User: I'm looking at a nanobody against a transcriptional regulator effector-binding domain protein from Eubacteriales, and I want to learn what makes a design better here.
Target: MDYEIVTLPEKKAAGITARTNNHAPDMGSVIGGLWERFYARGIYASIPADRRGWVLGIYSNYESDENGDYDMTAACEVTDTAGIPEHLSLCTIPAGRYAKFVVKGDVQQALVQFWTELWSLDLKRAFRADFEEYHGIEGRDAEIHVYIGLKE
Starting nanobody: QVQLQESGGGLVQAGGSLRLSCATSTHIRDLFSIAWFRQAPGKEREFVAVLNNLFDFTDYANSVKNRFTISRDNAKNTVYLQMNSLKPEDTAVYYCAATNDPYDEEDRDDYDNWGQGTQVTVSS

Structure prediction before any mutation:
């Protein structure tokens, strides 16, 4: 699995959050429900258009490593937090070093395969924040950039 | 510049069923969201159902929930709207629409590609 090490500035995002873990029987329905609410229940649309950046799936507030509880946030990157509805979660992705992966394919299958392979990869992960950046559909495949936070 | 062509409309008695088809000029998986809207005479075009290909979910307007089902056939590049238990209130021109940049999938203004529509008339 190929990746590039990049240094990113701090990012801010707004969205909706749920807490889960990779062993929970309802993890799929929890995460899927976030995306349904985000796109079909007016969450994304409630973010002012002049603030919107990329749509992100954010993994944060890790209890420990990939085996513990974490927050999942379905979100939009925002340039400014002013005017964001109070009921939305605000999320900060720390500045730092990230391993950037480009994932293409059927979103569900490609992401499951990506995360499974990542867990066997020897990366010095920080477990602070990791995120998926959704670039839409190119040809027949979704394109997703996945950023994995690295220790300094 | 995807082309969309609806078919399957017609006259049906209340309580009956119809299946609408929307043929697309590109592969279905090349479209982020595909939706059905409808417009009754003198009313605004309103949301009916959506299929989101990126996150693989469907959603429905409350007025059609549990009676209508959106589905796709990737081999035929076709999206379907199965309409059951039809009521006179369902009488409208039904439109297929698609977008690759949605932010509110129930908002007609998010859709930049539209079919010409197919008439559904439900008699009492």
């Amino acid at each position: 699995m190929d990746y590039e090490i990049v240094t990113l500035p701090e990012k801010k995002a707004a969205g909706i959050t749920a807490r889960t873990n990779n062993h929970a029987p309802d993890m799929g329905s929890v995460i899927g429900g976030l995306w349904e609410r985000f796109y079909a229940r007016g969450i994304y649309a409630s973010i002012p258009a002049d603030r919107r950046g990329w749509v992100l799936g954010i993994y944060s507030n890790y209890e420990s490593d990939e085996n513990g509880d974490y927050d999942m946030t379905a979100a939009c990157e925002v340039t400014d937090t002013a005017g964001i509805p109070e009921h939305l979660s605000l999320c900060t992705i720390p500045a730092g070093r990230y391993a950037k992966f480009v994932v293409k394919g059927d979103v569900q299958q490609a992401l499951v395969q990506f995360w499974t392979e990542l867990w066997s990869l020897d990366l010095k992960r920080a477990f602070r924040a990791d995120f998926e950046e959704y670039h839409g559909i190119e040809g027949r495949d979704a394109e997703i950039h996945v950023y994995i936070g690295l220790k300094e | 510049q995807v082309q969309l062509q609806e078919s399957g409309g017609g006259l049906v008695q209340a309580g009956g069923s119809l299946r609408l088809s929307c043929a697309t000029s590109t592969h279905i998986r090349d479209l982020f969201s595909i939706a059905w809207f409808r417009q009754a005479p003198g009313k605004e075009r309103e949301f009916v159902a959506v299929l989101n290909n990126l996150f693989d979910f469907t959603d429905y307007a409350n007025s059609v929930k549990n009676r209508f089902t959106i589905s796709r056939d990737n081999a035929k590049n076709t999206v379907y709207l199965q309409m059951n238990s039809l009521k006179p209130e369902d009488t409208a021109v039904y439109y297929c629409a698609a977008t690759n940049d949605p932010y509110d999938e129930e908002d007609r203004d998010d859709y930049d590609n539209w079919g010409q529509g197919t008439q559904v008339t439900v008699s009492s």
Where does the nanobody sit?

Advisor: Mostly on a target helix that displays W35, E36, Y39, A40, R41, Y44 and A45. Around it lie V107 and Q108 on another helix, Y134 and I137 on strands, and the loop residues R52, D106, G139 and R140. In the nanobody, CDR2 brings L54, F55 and F57 to this surface, with D59 forming a salt bridge to target R41. CDR1 contributes H27, R29, D30 and F32, while CDR3 contributes P102, Y103, D104 and E105. Nobody has measured binding here: the structures and the effects we discuss all come from a structure prediction model.

User: Let's start in CDR3. What does Y103->R do?

Advisor: This mutation is predicted to be very damaging, so the baseline stays as it is. Y103 packs against target Y44, A45 and R52. With R103 the model settles on no trustworthy interface, so there are no new contacts to read. A likely problem is charge, since arginine brings a second positive group towards target R52.

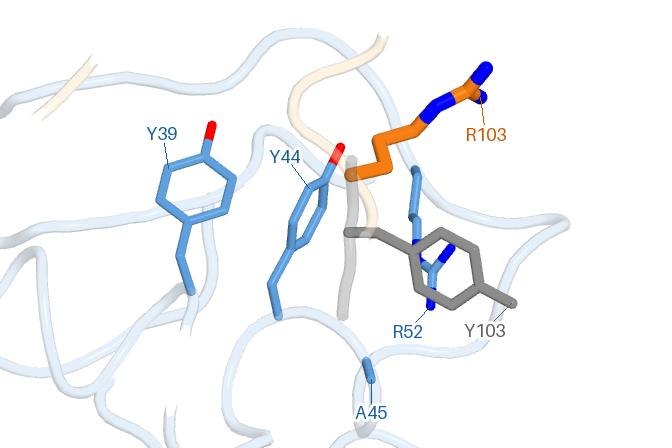
Y103->R, with the old side chain in gray, the new one in orange and target Y39, Y44, A45 and R52 in blue; the variant is laid onto the earlier design's pose. Throughout, dashed lines are the polar contacts of just the one model drawn; some don't hold up in repeat predictions, and the text doesn't count them.

User: And the opposite charge at the same place, Y103->D?

Advisor: Predicted affinity rises, and this variant becomes the baseline. D103 gives up the contact with target Y44 but keeps A45 and forms a salt bridge with R52. Nearby, the nanobody's E106 now packs on target A40. The attraction between opposite charges at R52 probably helps.

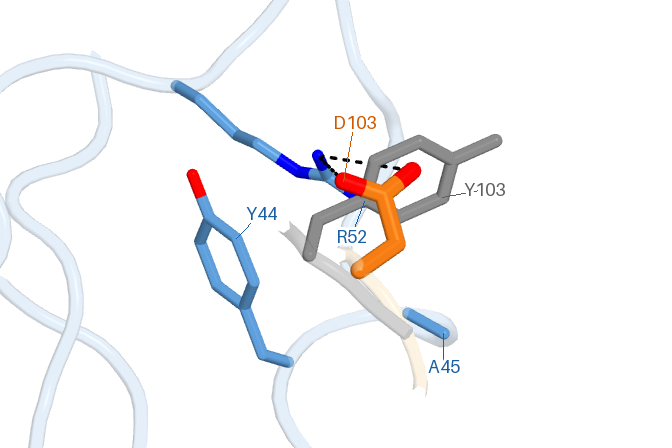
Y103->D beside target Y44, A45 and R52.

User: With D103 in place, what about a triple variant: L31->D in CDR1 plus N52->A and L54->Y in CDR2?

Advisor: It is expected to be a much weaker binder, and the baseline is kept. Of the three original residues, L54 has the real contacts, with target V107, Y134 and I137; L31 only grazes I137, and N52 only grazes Y39. The model gives no reliable pose for the variant. Tyrosine is bulkier and more polar than leucine, which may suit that patch poorly, but the three mutations can't be separated here.

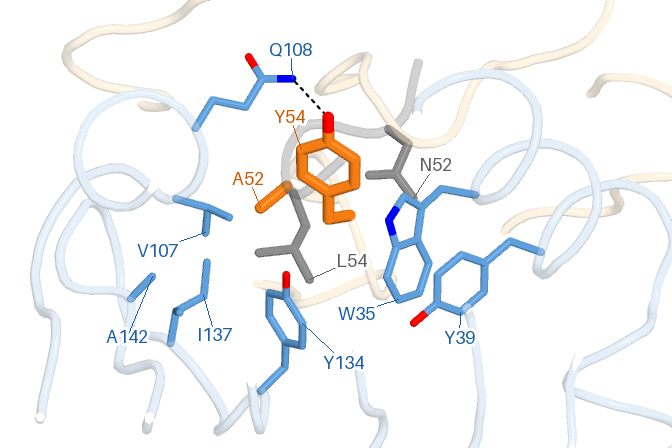
L54->Y and N52->A near target W35, Y39, V107, Q108, Y134, I137 and A142.

User: What if one of the CDR2 aromatics is replaced, F57->L?

Advisor: That is predicted to impair binding severely, so F57 stays. In the baseline its ring packs against target W35, E36, Y39 and A40. Leucine is still hydrophobic, yet the predicted interface is no longer dependable. The loss of a broad aromatic face next to W35 and Y39 is a reasonable explanation.

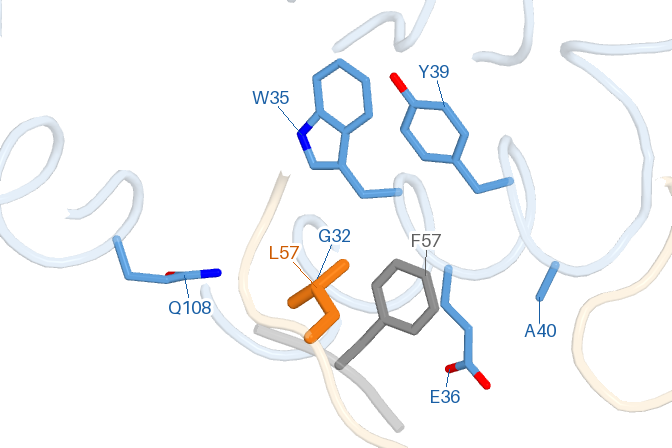
F57->L among target G32, W35, E36, Y39, A40 and Q108.

User: Back to CDR1. How does D30->S fare?

Advisor: It is predicted to be advantageous and is carried forward. That is surprising from the contacts alone: D30 packs on target G139 and R140, and its side chain hydrogen-bonds to the backbone of R140, whereas S30 makes only light contact with I137 and G139. The listed contacts don't explain the gain.

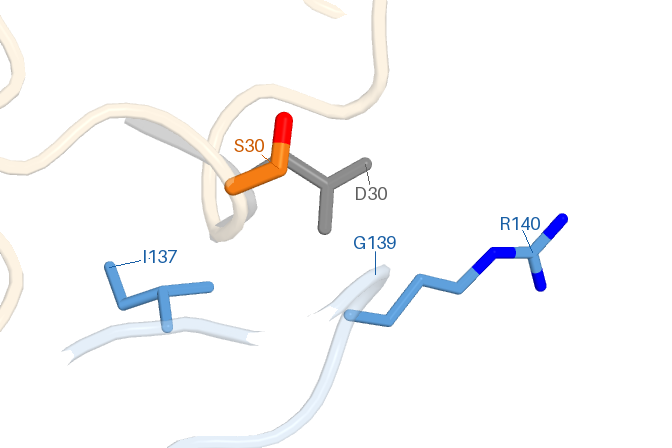
D30->S near target I137, G139 and R140.

User: Next door, does a bigger hydrophobic residue help, as in L31->F?

Advisor: No, this variant is expected to be a weaker binder, and the baseline keeps L31. Both leucine and phenylalanine only skim target I137, so the added ring gains no real contact. The contacts don't show why it should do worse.

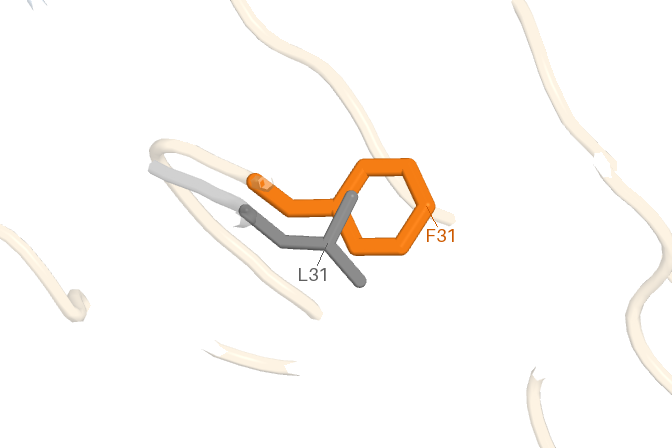
L31->F, with no target residue close enough to be drawn.

User: Now that D103 is part of the baseline, could D103->P work?

Advisor: It is predicted to be strongly harmful, and D103 remains. The baseline residue packs on target A45 and pairs with R52. For the proline variant, the model can't place the interface with confidence. Proline stiffens the backbone, which may be a poor fit for this loop, though no contacts are available to test that idea.

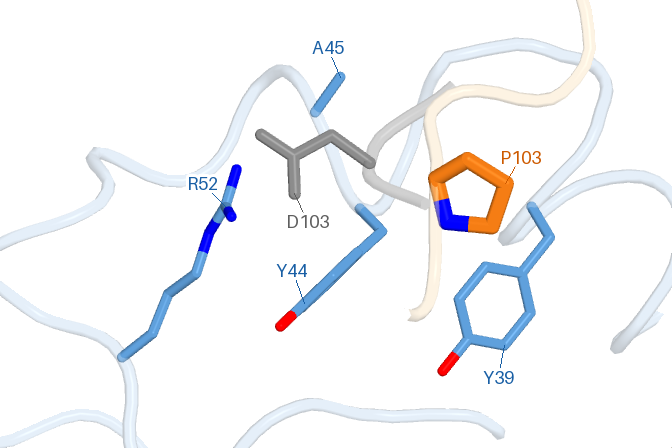
D103->P near target Y39, Y44, A45 and R52, with the variant laid onto the earlier design's pose.

User: L31->D appeared earlier as part of a trio. What does it do alone?

Advisor: Predicted affinity falls, though less drastically than for the trio, which was judged against an earlier baseline. L31 stays. D31 touches target I137 as lightly as leucine does, while neighbouring S30 gains a side-chain hydrogen bond to the backbone of target G139. That extra bond evidently doesn't rescue the variant. Putting a charge near a hydrophobic isoleucine may be part of the cost.

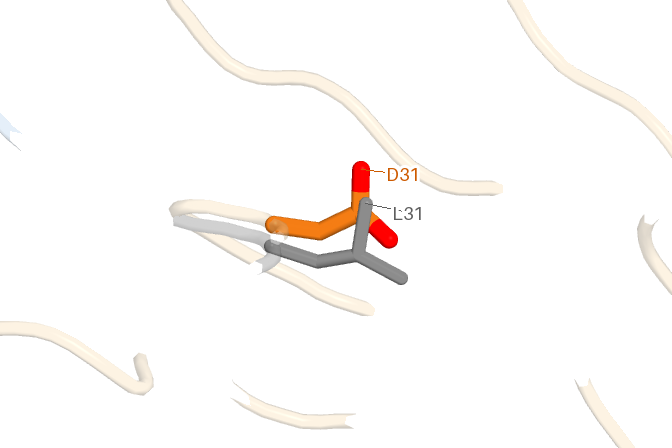
L31->D, with no target residue close enough to be drawn.

User: F55->Y in CDR2 keeps the ring and adds only a hydroxyl. Is that tolerated?

Advisor: It isn't: the mutation is predicted to be highly damaging, and F55 is retained. F55 packs against target W35, Y39 and Y134, and the tyrosine variant has no pose the model trusts. The ring is preserved, so the added polar group is the natural suspect in this aromatic setting.

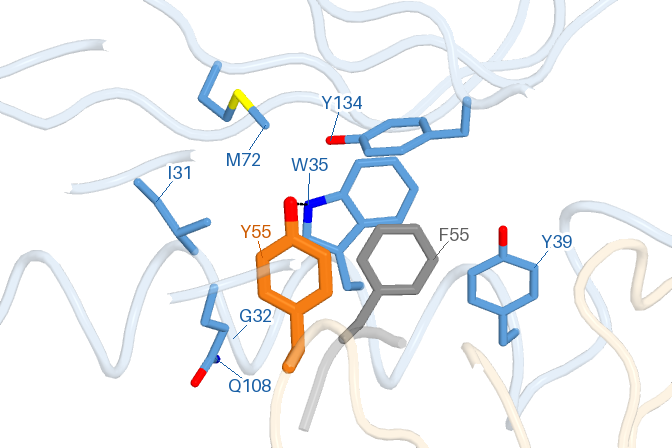
F55->Y near target I31, G32, W35, Y39, M72, Q108 and Y134.

User: What about changing charges in two loops at once: R29->E in CDR1, with D104->I and E106->Q in CDR3?

Advisor: Binding is predicted to suffer badly, and the baseline stands. R29 makes a salt bridge with target D106; E29 places a like charge there instead, a probable source of repulsion. I104 makes only slight contact with target Y39 and Y44, and Q106 loses the firm packing of E106 on A40. The whole pose also shifts: F57 leaves A40, D59 leaves E36 and D103 leaves A45. New contacts appear too, including L54 on Y134 and N100 on I137, but they don't compensate. The share of each mutation is unknown.

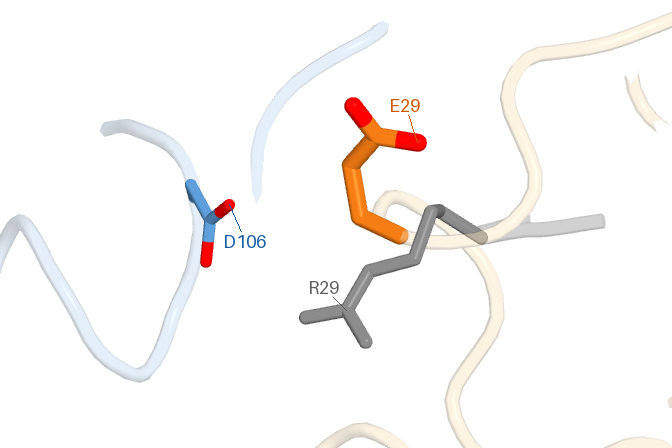
R29->E beside target D106.

User: Try F32->L in CDR1 together with D103->E and E106->A in CDR3.

Advisor: This variant is expected to be a far weaker binder, so none of the three is kept. F32 packs on target Y39, but L32 moves to I137. E103 still pairs with R52 while trading A45 for Y44, and A106 loses its hold on A40. F57 also leaves A40. Keeping the negative charge at 103 isn't enough in this combination, but we can't say which mutation does the harm.

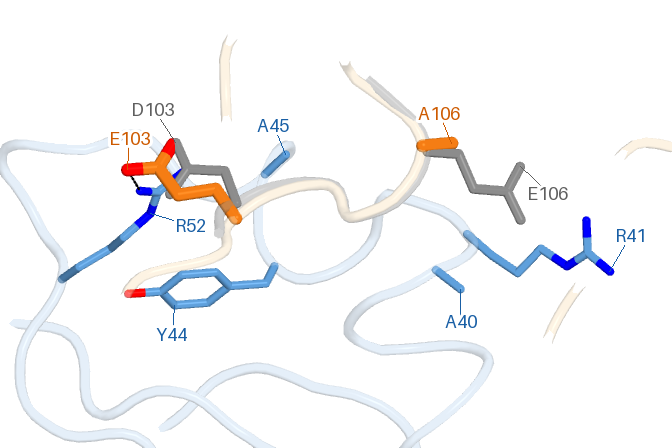
D103->E and E106->A near target A40, R41, Y44, A45 and R52.

User: How about D56->N in CDR2, with D103->R and E105->N in CDR3?

Advisor: Predicted affinity falls, and the baseline is unchanged. D56 packs on target Q108, but N56 only brushes it. R103 gives up the salt bridge with R52 and packs on Y44, while N105 loses both the packing and the backbone-to-backbone hydrogen bond that E105 shares with Y39. The pose shifts as well. R29 packs on D106, S30 hydrogen-bonds to the backbone of R140, and L54's backbone bonds to Q108, yet these gains don't offset the rest. The trio alone doesn't tell us which mutation matters most.

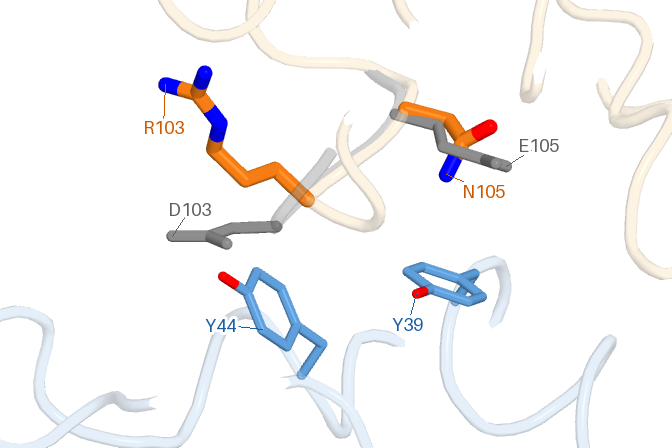
D103->R and E105->N near target Y39 and Y44, with the old binder laid onto the new pose.

User: Then isolate one of them. What does D103->R do alone?

Advisor: It is predicted to be severely harmful, so D103 stays. Again the salt bridge with target R52 gives way to packing on Y44. L54 gains Y134, but D56 loses Q108 and F57 loses W35. The likely reason is the same as for Y103->R: a positive side chain is a poor neighbour for R52. Arginine alone is therefore enough to cause a large predicted loss.

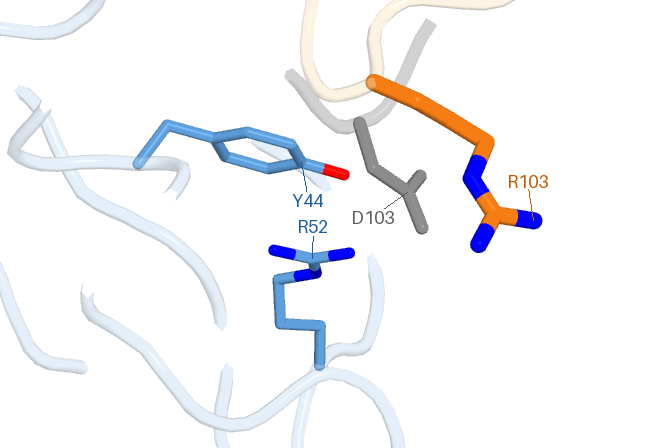
D103->R near target Y44 and R52, with the old binder laid onto the new pose.

User: What happens with R29->L in CDR1, L54->V in CDR2 and E106->R in CDR3 together?

Advisor: Together they are predicted to improve binding, and all three enter the baseline. L29 gives up R29's salt bridge with target D106 but packs on R140, with a backbone-to-backbone hydrogen bond there. V54 exchanges V107 for I137 and G139, and its backbone bonds to Q108. R106 packs on R41 despite the like charge, and its side chain hydrogen-bonds to the backbone of A40. D103 also gains packing on Y44 and R52, while D59 no longer packs on E36. The new contacts at A40 and R140 may contribute, but no single mutation can take the credit.

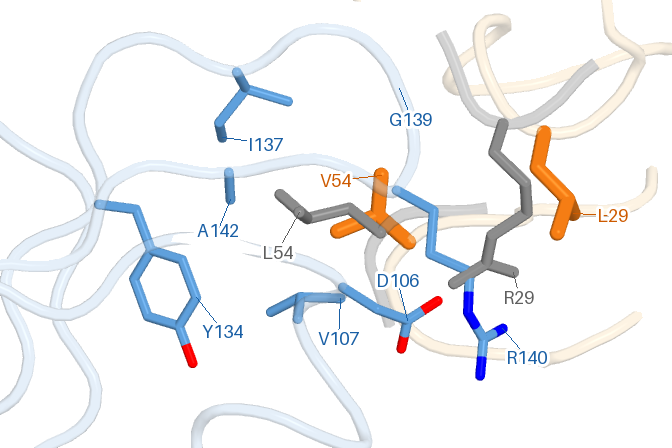
L54->V and R29->L near target D106, V107, Y134, I137, G139, R140 and A142.

User: From that baseline, consider L31->Y in CDR1, F57->E in CDR2 and P102->Q in CDR3.

Advisor: The combination is predicted to be very harmful, and the baseline holds. F57 packs on target W35, E36, Y39 and A40, and P102 packs on Y39, while L31 merely grazes G139. The model finds no dependable pose for the variant. E57 would put a negative charge where an aromatic ring sits near E36, a plausible liability, but the other two mutations may also contribute.

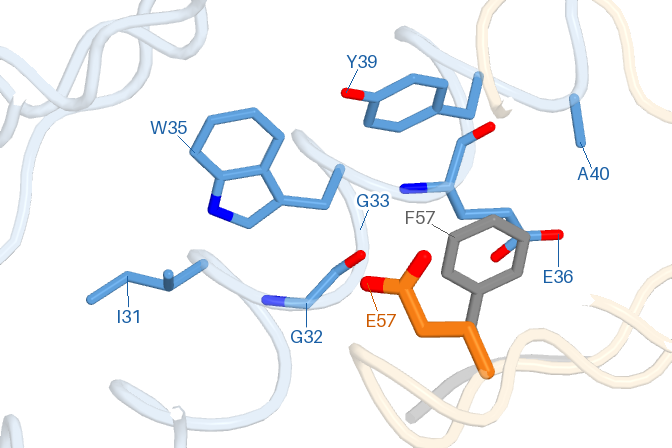
F57->E near target I31, G32, G33, W35, E36, Y39 and A40, with the variant laid onto the earlier design's pose.

User: What if the charge at 103 is removed with D103->L?

Advisor: The mutation is predicted to be helpful and joins the baseline. L103 loses the salt bridge with target R52 but still packs on R52, Y44 and A45. F57 loses its contact with A40. So the salt bridge isn't essential in this context; a flexible hydrophobic side chain probably suits Y44 and A45 well.

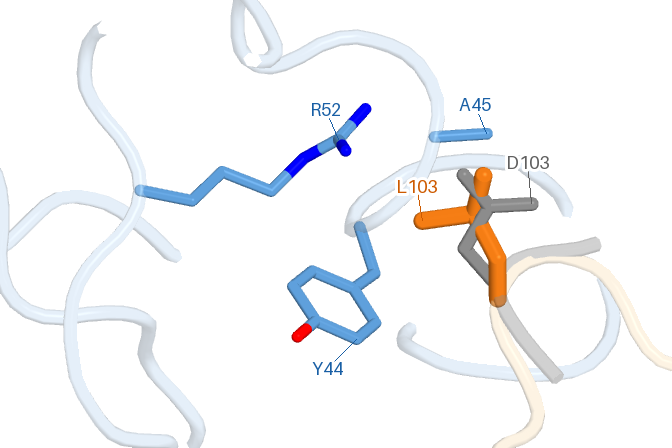
D103->L near target Y44, A45 and R52.

User: Which design comes out on top, and what should I take from it?

Advisor: The last variant does. It carries R29->L, D30->S, L54->V, Y103->L and E106->R relative to the start, and is expected to be a much stronger binder than the starting design.
Best design: QVQLQESGGGLVQAGGSLRLSCATSTHILSLFSIAWFRQAPGKEREFVAVLNNVFDFTDYANSVKNRFTISRDNAKNTVYLQMNSLKPEDTAVYYCAATNDPLDERDRDDYDNWGQGTQVTVSS

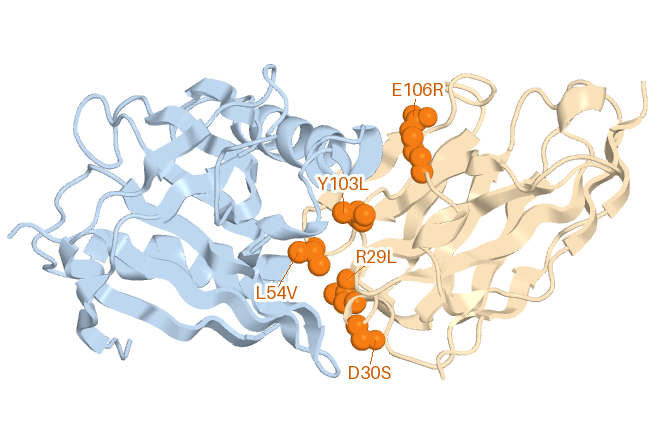
The whole final complex, with the target in pale blue, the binder in pale orange and the side chains that differ from the start as orange spheres.

User: So what does this target want from a binder?

Advisor: Above all, the predictions favor phenylalanine at 55 and 57, facing target W35 and Y39. F55->Y and F57->L are each very damaging alone, so both added polarity and a lost ring look risky. F32 also packs on Y39, but its replacement is tested only in company.

At 103, the predictions favor leucine on Y44, A45 and R52. Aspartate improves on tyrosine, and leucine improves on aspartate in the later baseline. Arginine and proline are best avoided; glutamate fails only within a trio, so its own effect is open.

Around the edges, the predictions favor serine at 30 and leucine at 31, where phenylalanine and aspartate each do worse alone. L29, V54 and R106 succeed as a set, so their separate values are unknown. Glutamate at 29, near D106, appears only in a failing trio, but its like charge is a reason for caution. E105, paired with Y39 through the backbone, and D59, bridged to R41, are sensible to keep, although neither is tested by itself. In short, the predictions favor aromatic rings over the centre, a hydrophobic residue at 103, and care with charge near R52 and D106.